**Designing a nanobody against an Actinomycetes transcriptional regulator: a walk through the mutants**

Our target was a transcriptional regulator from Actinomycetes, and the sequence shown may be only one of its domains. The binder was a nanobody.

Target sequence: MPRNRLAVHKARIERAVGRTRAAHAGEGYAVVRQALAEALEDEGAGRVVPQVVDHLAMQISTGRANDGGQQAP

Starting design: QVQLQESGGGSVQAGGSLRLSCVASGSGVDIFAADWYRQAPGKQRELVAGINFDDRTTYGDFVKGRFTISRDNAKNTVYLQMDSLKPEDTAVYYCAAVILSPEVPEGLYWGHGTQVTVSS

Computed backbone of the complex, before any changes:
């Protein structure tokens, strides 16, 4: 991916993460992941690989299940 | 190809300190977000600390202010400063990172781990 397109791609992911955190931080993983996927699509970054979406959603939800325990669906 | 390499592990007495480093190597590498995890024998892997693109941080409850995650983007390096270490901190510590790069597939990458051993 060209470097200028990469910078646009990064900014889209950054905005999607920020929106999701503002609206859903600390909510269960399944809710956060769905919201993040929708925010990514809305920002034009709907093609982010699933493993990255999974991981970023886990980071956003961690504030409620951050002790190594499993978050509820 | 991207490689994450942890360093800074070792043996220390309780109350001591260690600083772990995780270096991302590869052409055009950019760390978007990173975490430290740990795993002791017979236990599940658990989140120690995370840092996002905007430097917001998250810590596992057991950390209780004793550890600090940070990073140096110019060096593609993530750090974990570990103070007031306890024997229960004994584990293999792993770095994980979301990498965005023109040169490699975006993805979640893991290091191979570094052993931390804390003696009473």
């Amino acid at each position: 991916m060209p470097r200028n397109r990469l910078a646009v791609h990064k900014a889209r992911i950054e905005r999607a993460v920020g929106r999701t955190r503002a609206a859903h931080a600390g909510e269960g993983y399944a809710v956060v992941r769905q919201a993040l996927a929708e925010a990514l699509e809305d920002e034009g970054a709907g093609r982010v690989v699933p493993q990255v979406v999974d991981h970023l959603a886990m980071q956003i939800s961690t504030g409620r299940a951050n002790d190594g325990g499993q978050q509820a669906p | 190809q991207v490689q994450l390499q942890e360093s800074g592990g070792g043996s220390v007495q309780a109350g001591g300190s260690l600083r772990l480093s995780c270096v991302a190597s590869g052409s055009g590498v950019d760390i978007f977000a990173a975490d430290w995890y740990r795993q002791a024998p017979g236990k599940q892997r658990e989140l120690v600390a995370g840092i996002n693109f905007d430097d917001r941080t998250t810590y596992g409850d057991f950390v209780k202010g004793r550890f600090t995650i940070s990073r140096d983007n110019a060096k593609n390096t993530v750090y974990l400063q570990m103070d007031s270490l306890k024997p229960e901190d004994t584990a293999v510590y792993y770095c994980a990172a979301v990498i965005l790069s023109p040169e490699v597939p975006e993805g979640l990458y893991w290091g191979h781990g570094t052993q931390v051993t804390v003696s009473s």

Everything here, structures and outcomes alike, was computed; nothing was measured at the bench. Residues were numbered straight along each chain.

The starting design sat across a mostly helical face of the target. Binder F32 and L100 covered target I13, while F53 lay over target E14 and V17. Around that greasy center sat polar contacts: D30 paired with target K10, D54 paired with target R21, D35 hydrogen-bonded to target H55 and Q59, and the E106 side chain bonded to target H9 and the backbone of V49. One contact looked awkward: binder R56 lay against target R21, positive beside positive.

1. The first mutant carried D35N, in CDR1, and it was superior to the start by the score. D35 had hydrogen-bonded to target H55 and Q59, and N35 kept both bonds while adding packing against Q59. The edit removed a negative charge without giving up polarity, which may suit this pair of polar neighbors better. N35 was carried forward.

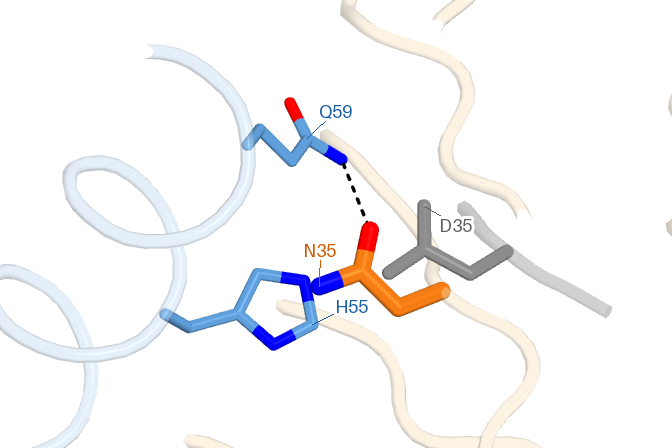
Close-up of D35N, with the old side chain in gray, the new one in orange and target residues H55 and Q59 in blue. These views use one predicted model apiece and draw its polar contacts as dashes; the text goes by what most predictions agree on, which may be fewer bonds.

2. Next came A34G, right beside it. This mutant underperformed the current lead in silico. The backbone of A34 had hydrogen-bonded to target Q59; with G34 that bond was gone, as was a neighboring one from the I51 backbone to the same residue. Glycine makes a chain more flexible, which may have loosened this stretch. A34 stayed.

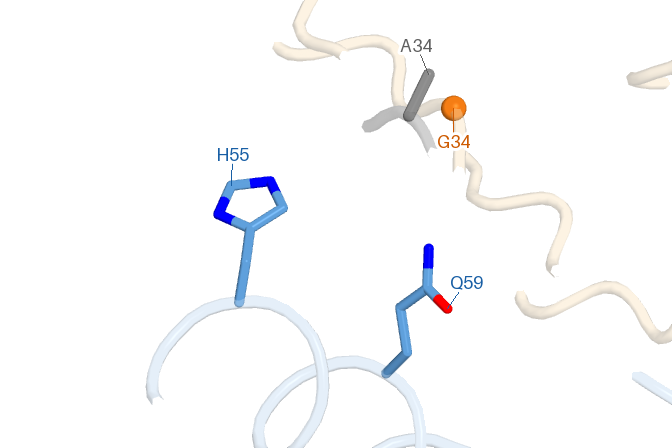
Close-up of A34G beside target residues H55 and Q59.

3. The third mutant combined A34S, N35H and P102M, and its predicted affinity fell a long way below the current lead's. S34 had no steady contact with the target, H35 kept the bond to target H55 but lost the one to Q59, and M102 still touched target L6. The whole binder also shifted in the model, so the loss can't be pinned on any one edit. The lead was unchanged.

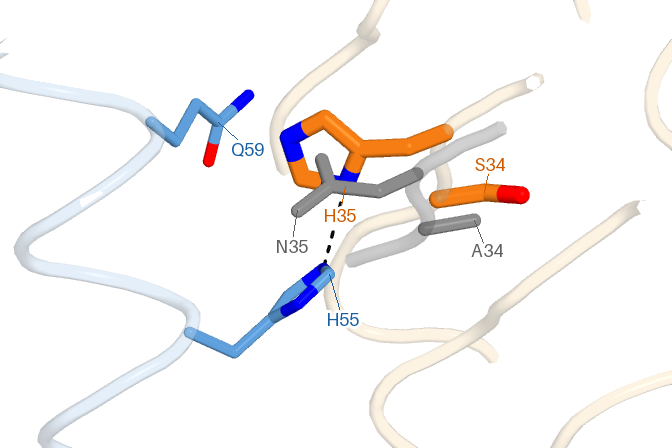
Close-up of N35H and A34S with target residues H55 and Q59.

4. Then D54E, in CDR2, which scored level with the current lead. D54 had formed a salt bridge with target R21, and E54 formed it too. The bond from binder N52 to target Q59 disappeared, with no visible penalty. Keeping the negative charge probably explains the even result. D54 was retained.

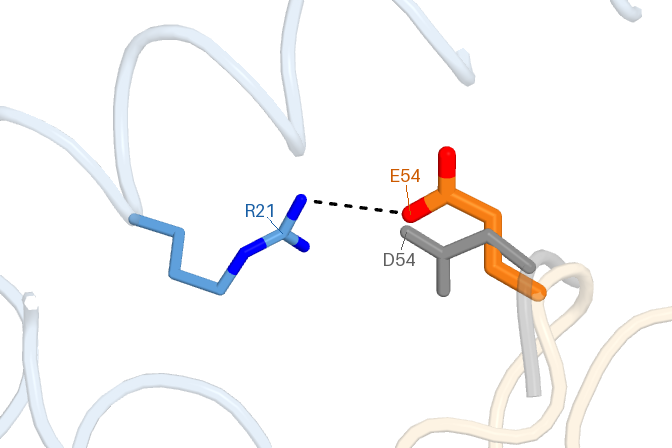
Close-up of D54E facing target residue R21.

5. The fifth mutant brought S101M, E106K and L108Y together in CDR3. By the score it was inferior to the current lead. M101 made as little contact as S101 had, and Y108 still covered target Q51 and H55. The clear change was at 106: E106 had bonded to target H9 and the V49 backbone, and K106 held neither. Reversing that charge is a plausible cause, though the three edits were never separated. None was kept.

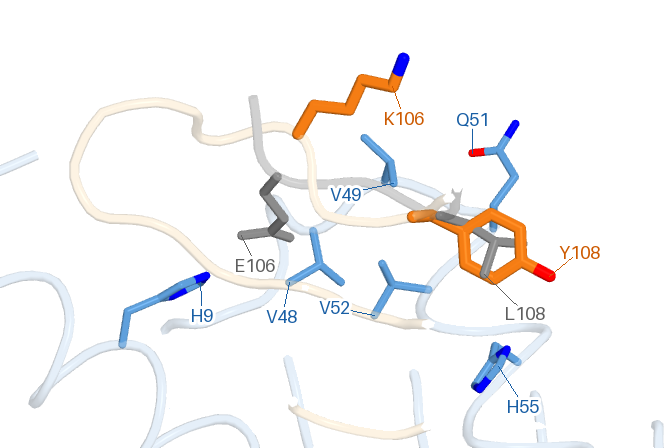
Close-up of L108Y and E106K near target residues H9, V48, V49, Q51, V52 and H55.

6. D30L was tested alone in CDR1, and it brought a predicted loss against the current lead. D30 by now only grazed target K10, whereas L30 lay firmly against it. More contact, then, but a poorer score. Leucine gave up the negative charge facing a lysine, and that attraction may have mattered even without a close salt bridge. D30 remained.

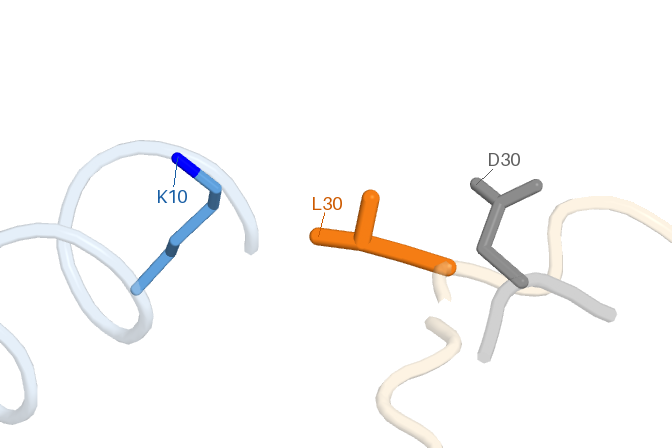
Close-up of D30L beside target residue K10.

7. Back to position 35, with N35I. It matched the current lead, near enough. I35 lost both hydrogen bonds, to target H55 and Q59, but packed against those residues and target M58. Greasy contact may have made up for the lost polarity, so this spot seemed to tolerate either kind of neutral side chain. N35 stayed in place.

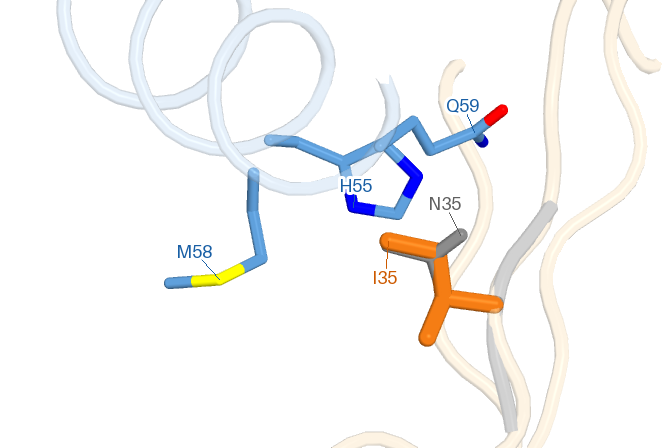
Close-up of N35I among target residues H55, M58 and Q59.

8. D54Q followed, and once more the score hardly moved from the current lead's. Q54 merely brushed target R21, so the salt bridge was lost. Glutamine is polar but uncharged, and the even result suggests that this salt bridge was worth little in the prediction, at least in this background. D54 was kept.

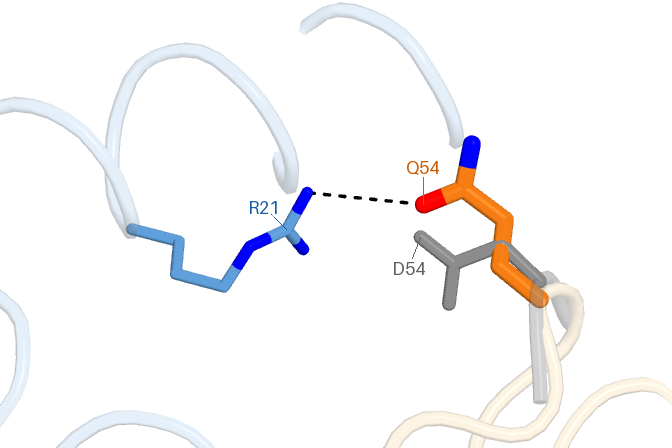
Close-up of D54Q facing target residue R21.

9. The ninth mutant paired N52L with R56W, both in CDR2, and it outperformed the current lead in silico. L52 traded a hydrogen bond with target Q59 for packing on Q59 and R21. W56 still lay on target R21 but also reached A25, I60, G63 and G68. Replacing a like charge with a broad aromatic surface may have helped, though the two edits were not tested apart. Both went forward.

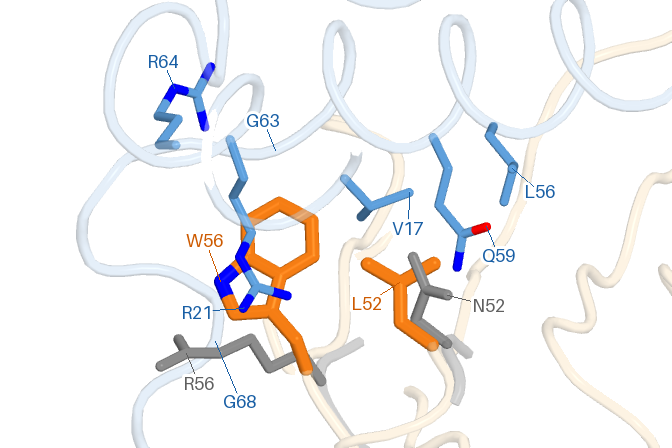
Close-up of R56W and N52L around target residues V17, R21, L56, Q59, G63, R64 and G68.

10. F53G and L100V came together next. The predicted affinity fell relative to the current lead. F53 had covered target E14 and V17, while G53 touched nothing steadily. V100 moved from target K10 to L6, and the binder shifted in the model, with D55 replacing D54 as the partner of target R21. Losing a large aromatic side chain is a likely contributor, but the edits were coupled. The lead held.

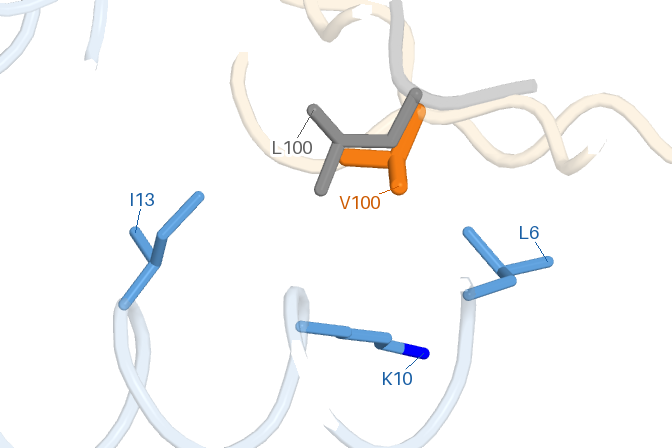
Close-up of L100V near target residues L6, K10 and I13.

11. This mutant held D55K, T57V and P102G, and it was far inferior to the current lead by the score. K55 gained a salt bridge with target E14, and G102 gained a backbone bond with target M1. Against that, F32 lost its packing on target E14 and L56, and N35 lost its bond to H55. The new charge pair may have come at the expense of the neighboring contacts. All three edits were dropped.

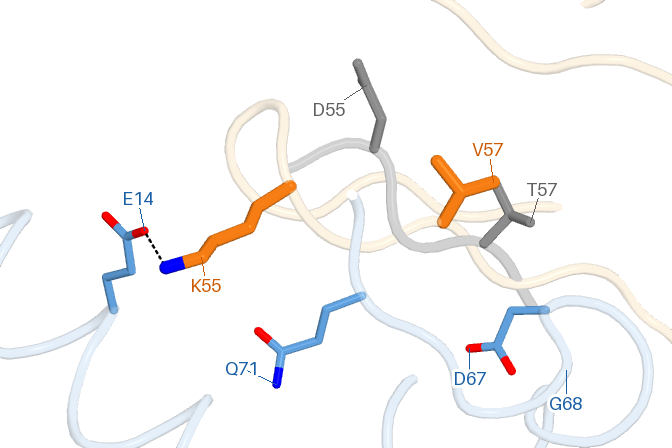
Close-up of T57V and D55K near target residues E14, D67, G68 and Q71.

12. D55I then tested that position alone, and a large predicted loss followed. Neither D55 nor I55 made steady contact with the target. Nearby, though, D54 lost its salt bridge with target R21 and W56 let go of I60. The contacts only partly explain so big a drop; removing a negative charge near an arginine may have contributed. D55 stayed.

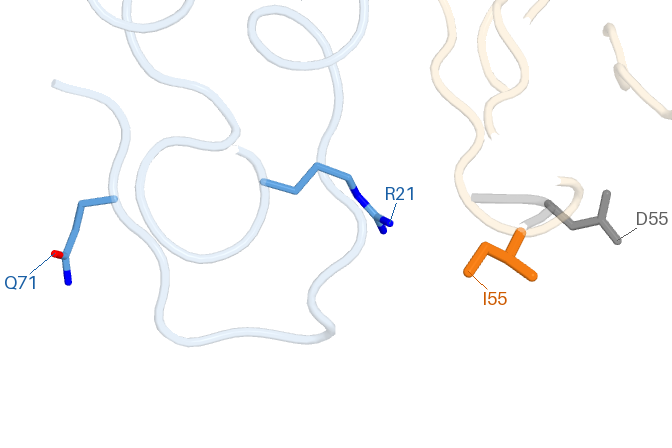
Close-up of D55I with target residues R21 and Q71.

13. F32P and L100F were made together, and the mutant underperformed the current lead by a wide margin in silico. F32 had packed on target K10, I13, E14 and L56; P32 held none of them. F100 kept target K10 and added I13, which evidently didn't compensate. The lost aromatic surface at 32 is the probable reason, although the pair was not split. F32 and L100 were restored.

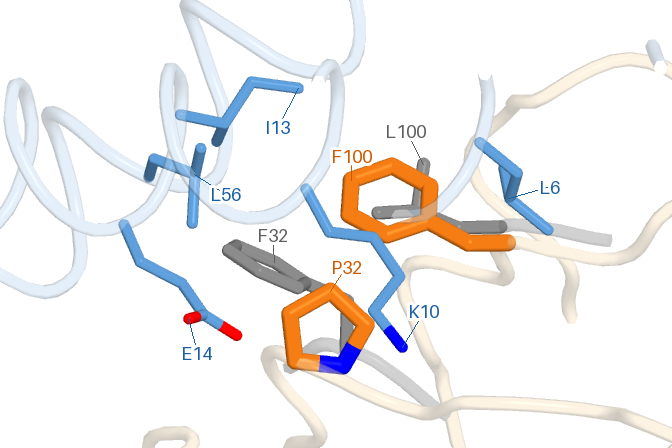
Close-up of L100F and F32P near target residues L6, K10, I13, E14 and L56.

14. The next mutant joined D30E, T57R and L108F, and it was superior to the current lead by the score. E30 kept the salt bridge with target K10 and packed on it as well. R57 gained a bond from its backbone to target Q71, and F108 covered target Q51 along with H55. Larger side chains that preserved the useful charge at 30 may have helped, but no single edit can claim the credit. All three were carried forward.

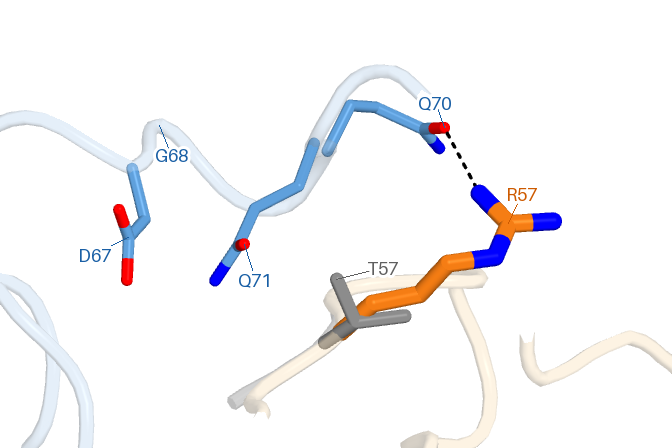
Close-up of T57R near target residues D67, G68, Q70 and Q71.

15. A33F came with L100V, and predicted affinity dropped sharply from the current lead's. On paper F33 looked productive, packing on target V52, H55 and L56, where A33 had barely reached. V100 kept its hold on target K10. But F32 lost its packing on target V17 and L56, perhaps crowded by the bulky new neighbor. The lead was unchanged.

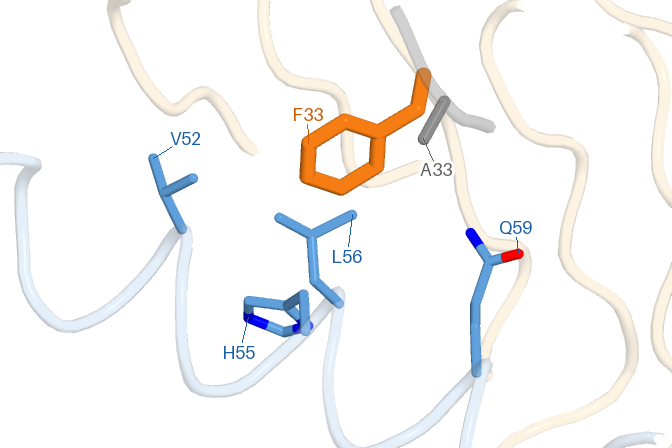
Close-up of A33F among target residues V52, H55, L56 and Q59.

16. Finally, D55I returned in the newer background, and again the predicted loss was large. I55 only grazed the target, as D55 had. F32 lost its packing on target V17 and L56, and the I51 backbone lost its bond to Q59. As before, the missing negative charge may have mattered, but the contacts don't fully account for the size of the drop. D55 was kept.

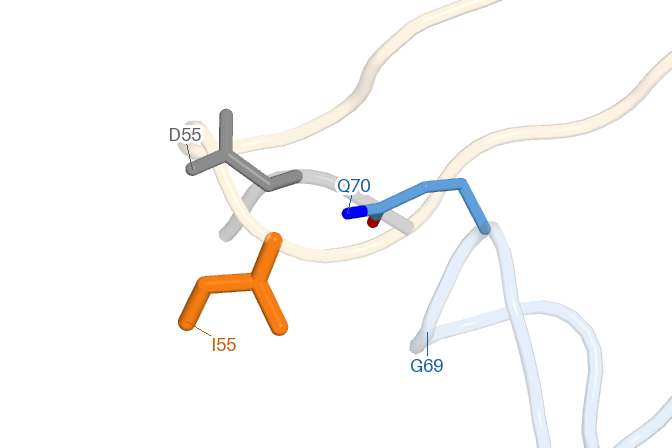
Close-up of D55I with target residues G69 and Q70.

That left the fourteenth mutant as the best overall, with a large predicted gain over the start. It carried D30E, D35N, N52L, R56W, T57R and L108F.

Final design: QVQLQESGGGSVQAGGSLRLSCVASGSGVEIFAANWYRQAPGKQRELVAGILFDDWRTYGDFVKGRFTISRDNAKNTVYLQMDSLKPEDTAVYYCAAVILSPEVPEGFYWGHGTQVTVSS

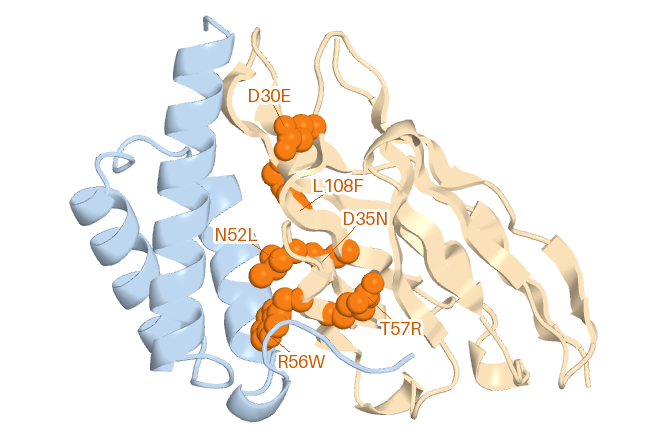
The whole final complex, with the target in pale blue, the binder in pale orange and the side chains that differ from the start as orange spheres.

So what did this target want from a binder? The predictions favored an aromatic core, with F32 and F53 over target I13, E14 and V17. Replacing either with a small or non-aromatic residue went with a loss, though always alongside a change at 100. They also favored W56 across target R21 and the nearby glycines, with L52 beside it, a pair tested only together.

Around that core, charge had to match. A negative side chain suited position 30, opposite target K10; leucine there was worse on its own. E106 served target H9 and the V49 backbone, and lysine appeared in a losing combination. D55 was best left acidic: isoleucine failed by a wide margin in two backgrounds, even though D55 itself made little contact. Position 54 was more forgiving, accepting glutamate or glutamine at no clear cost.

Position 35 favored a neutral residue, with asparagine and isoleucine about equal, while A34 was better left alone than turned into glycine. F108 and R57 belonged to a winning set, but their separate worth remains unknown. The broader caution is that new contacts alone did not predict a better score: L30, K55 and F33 all gained them in mutants that lost.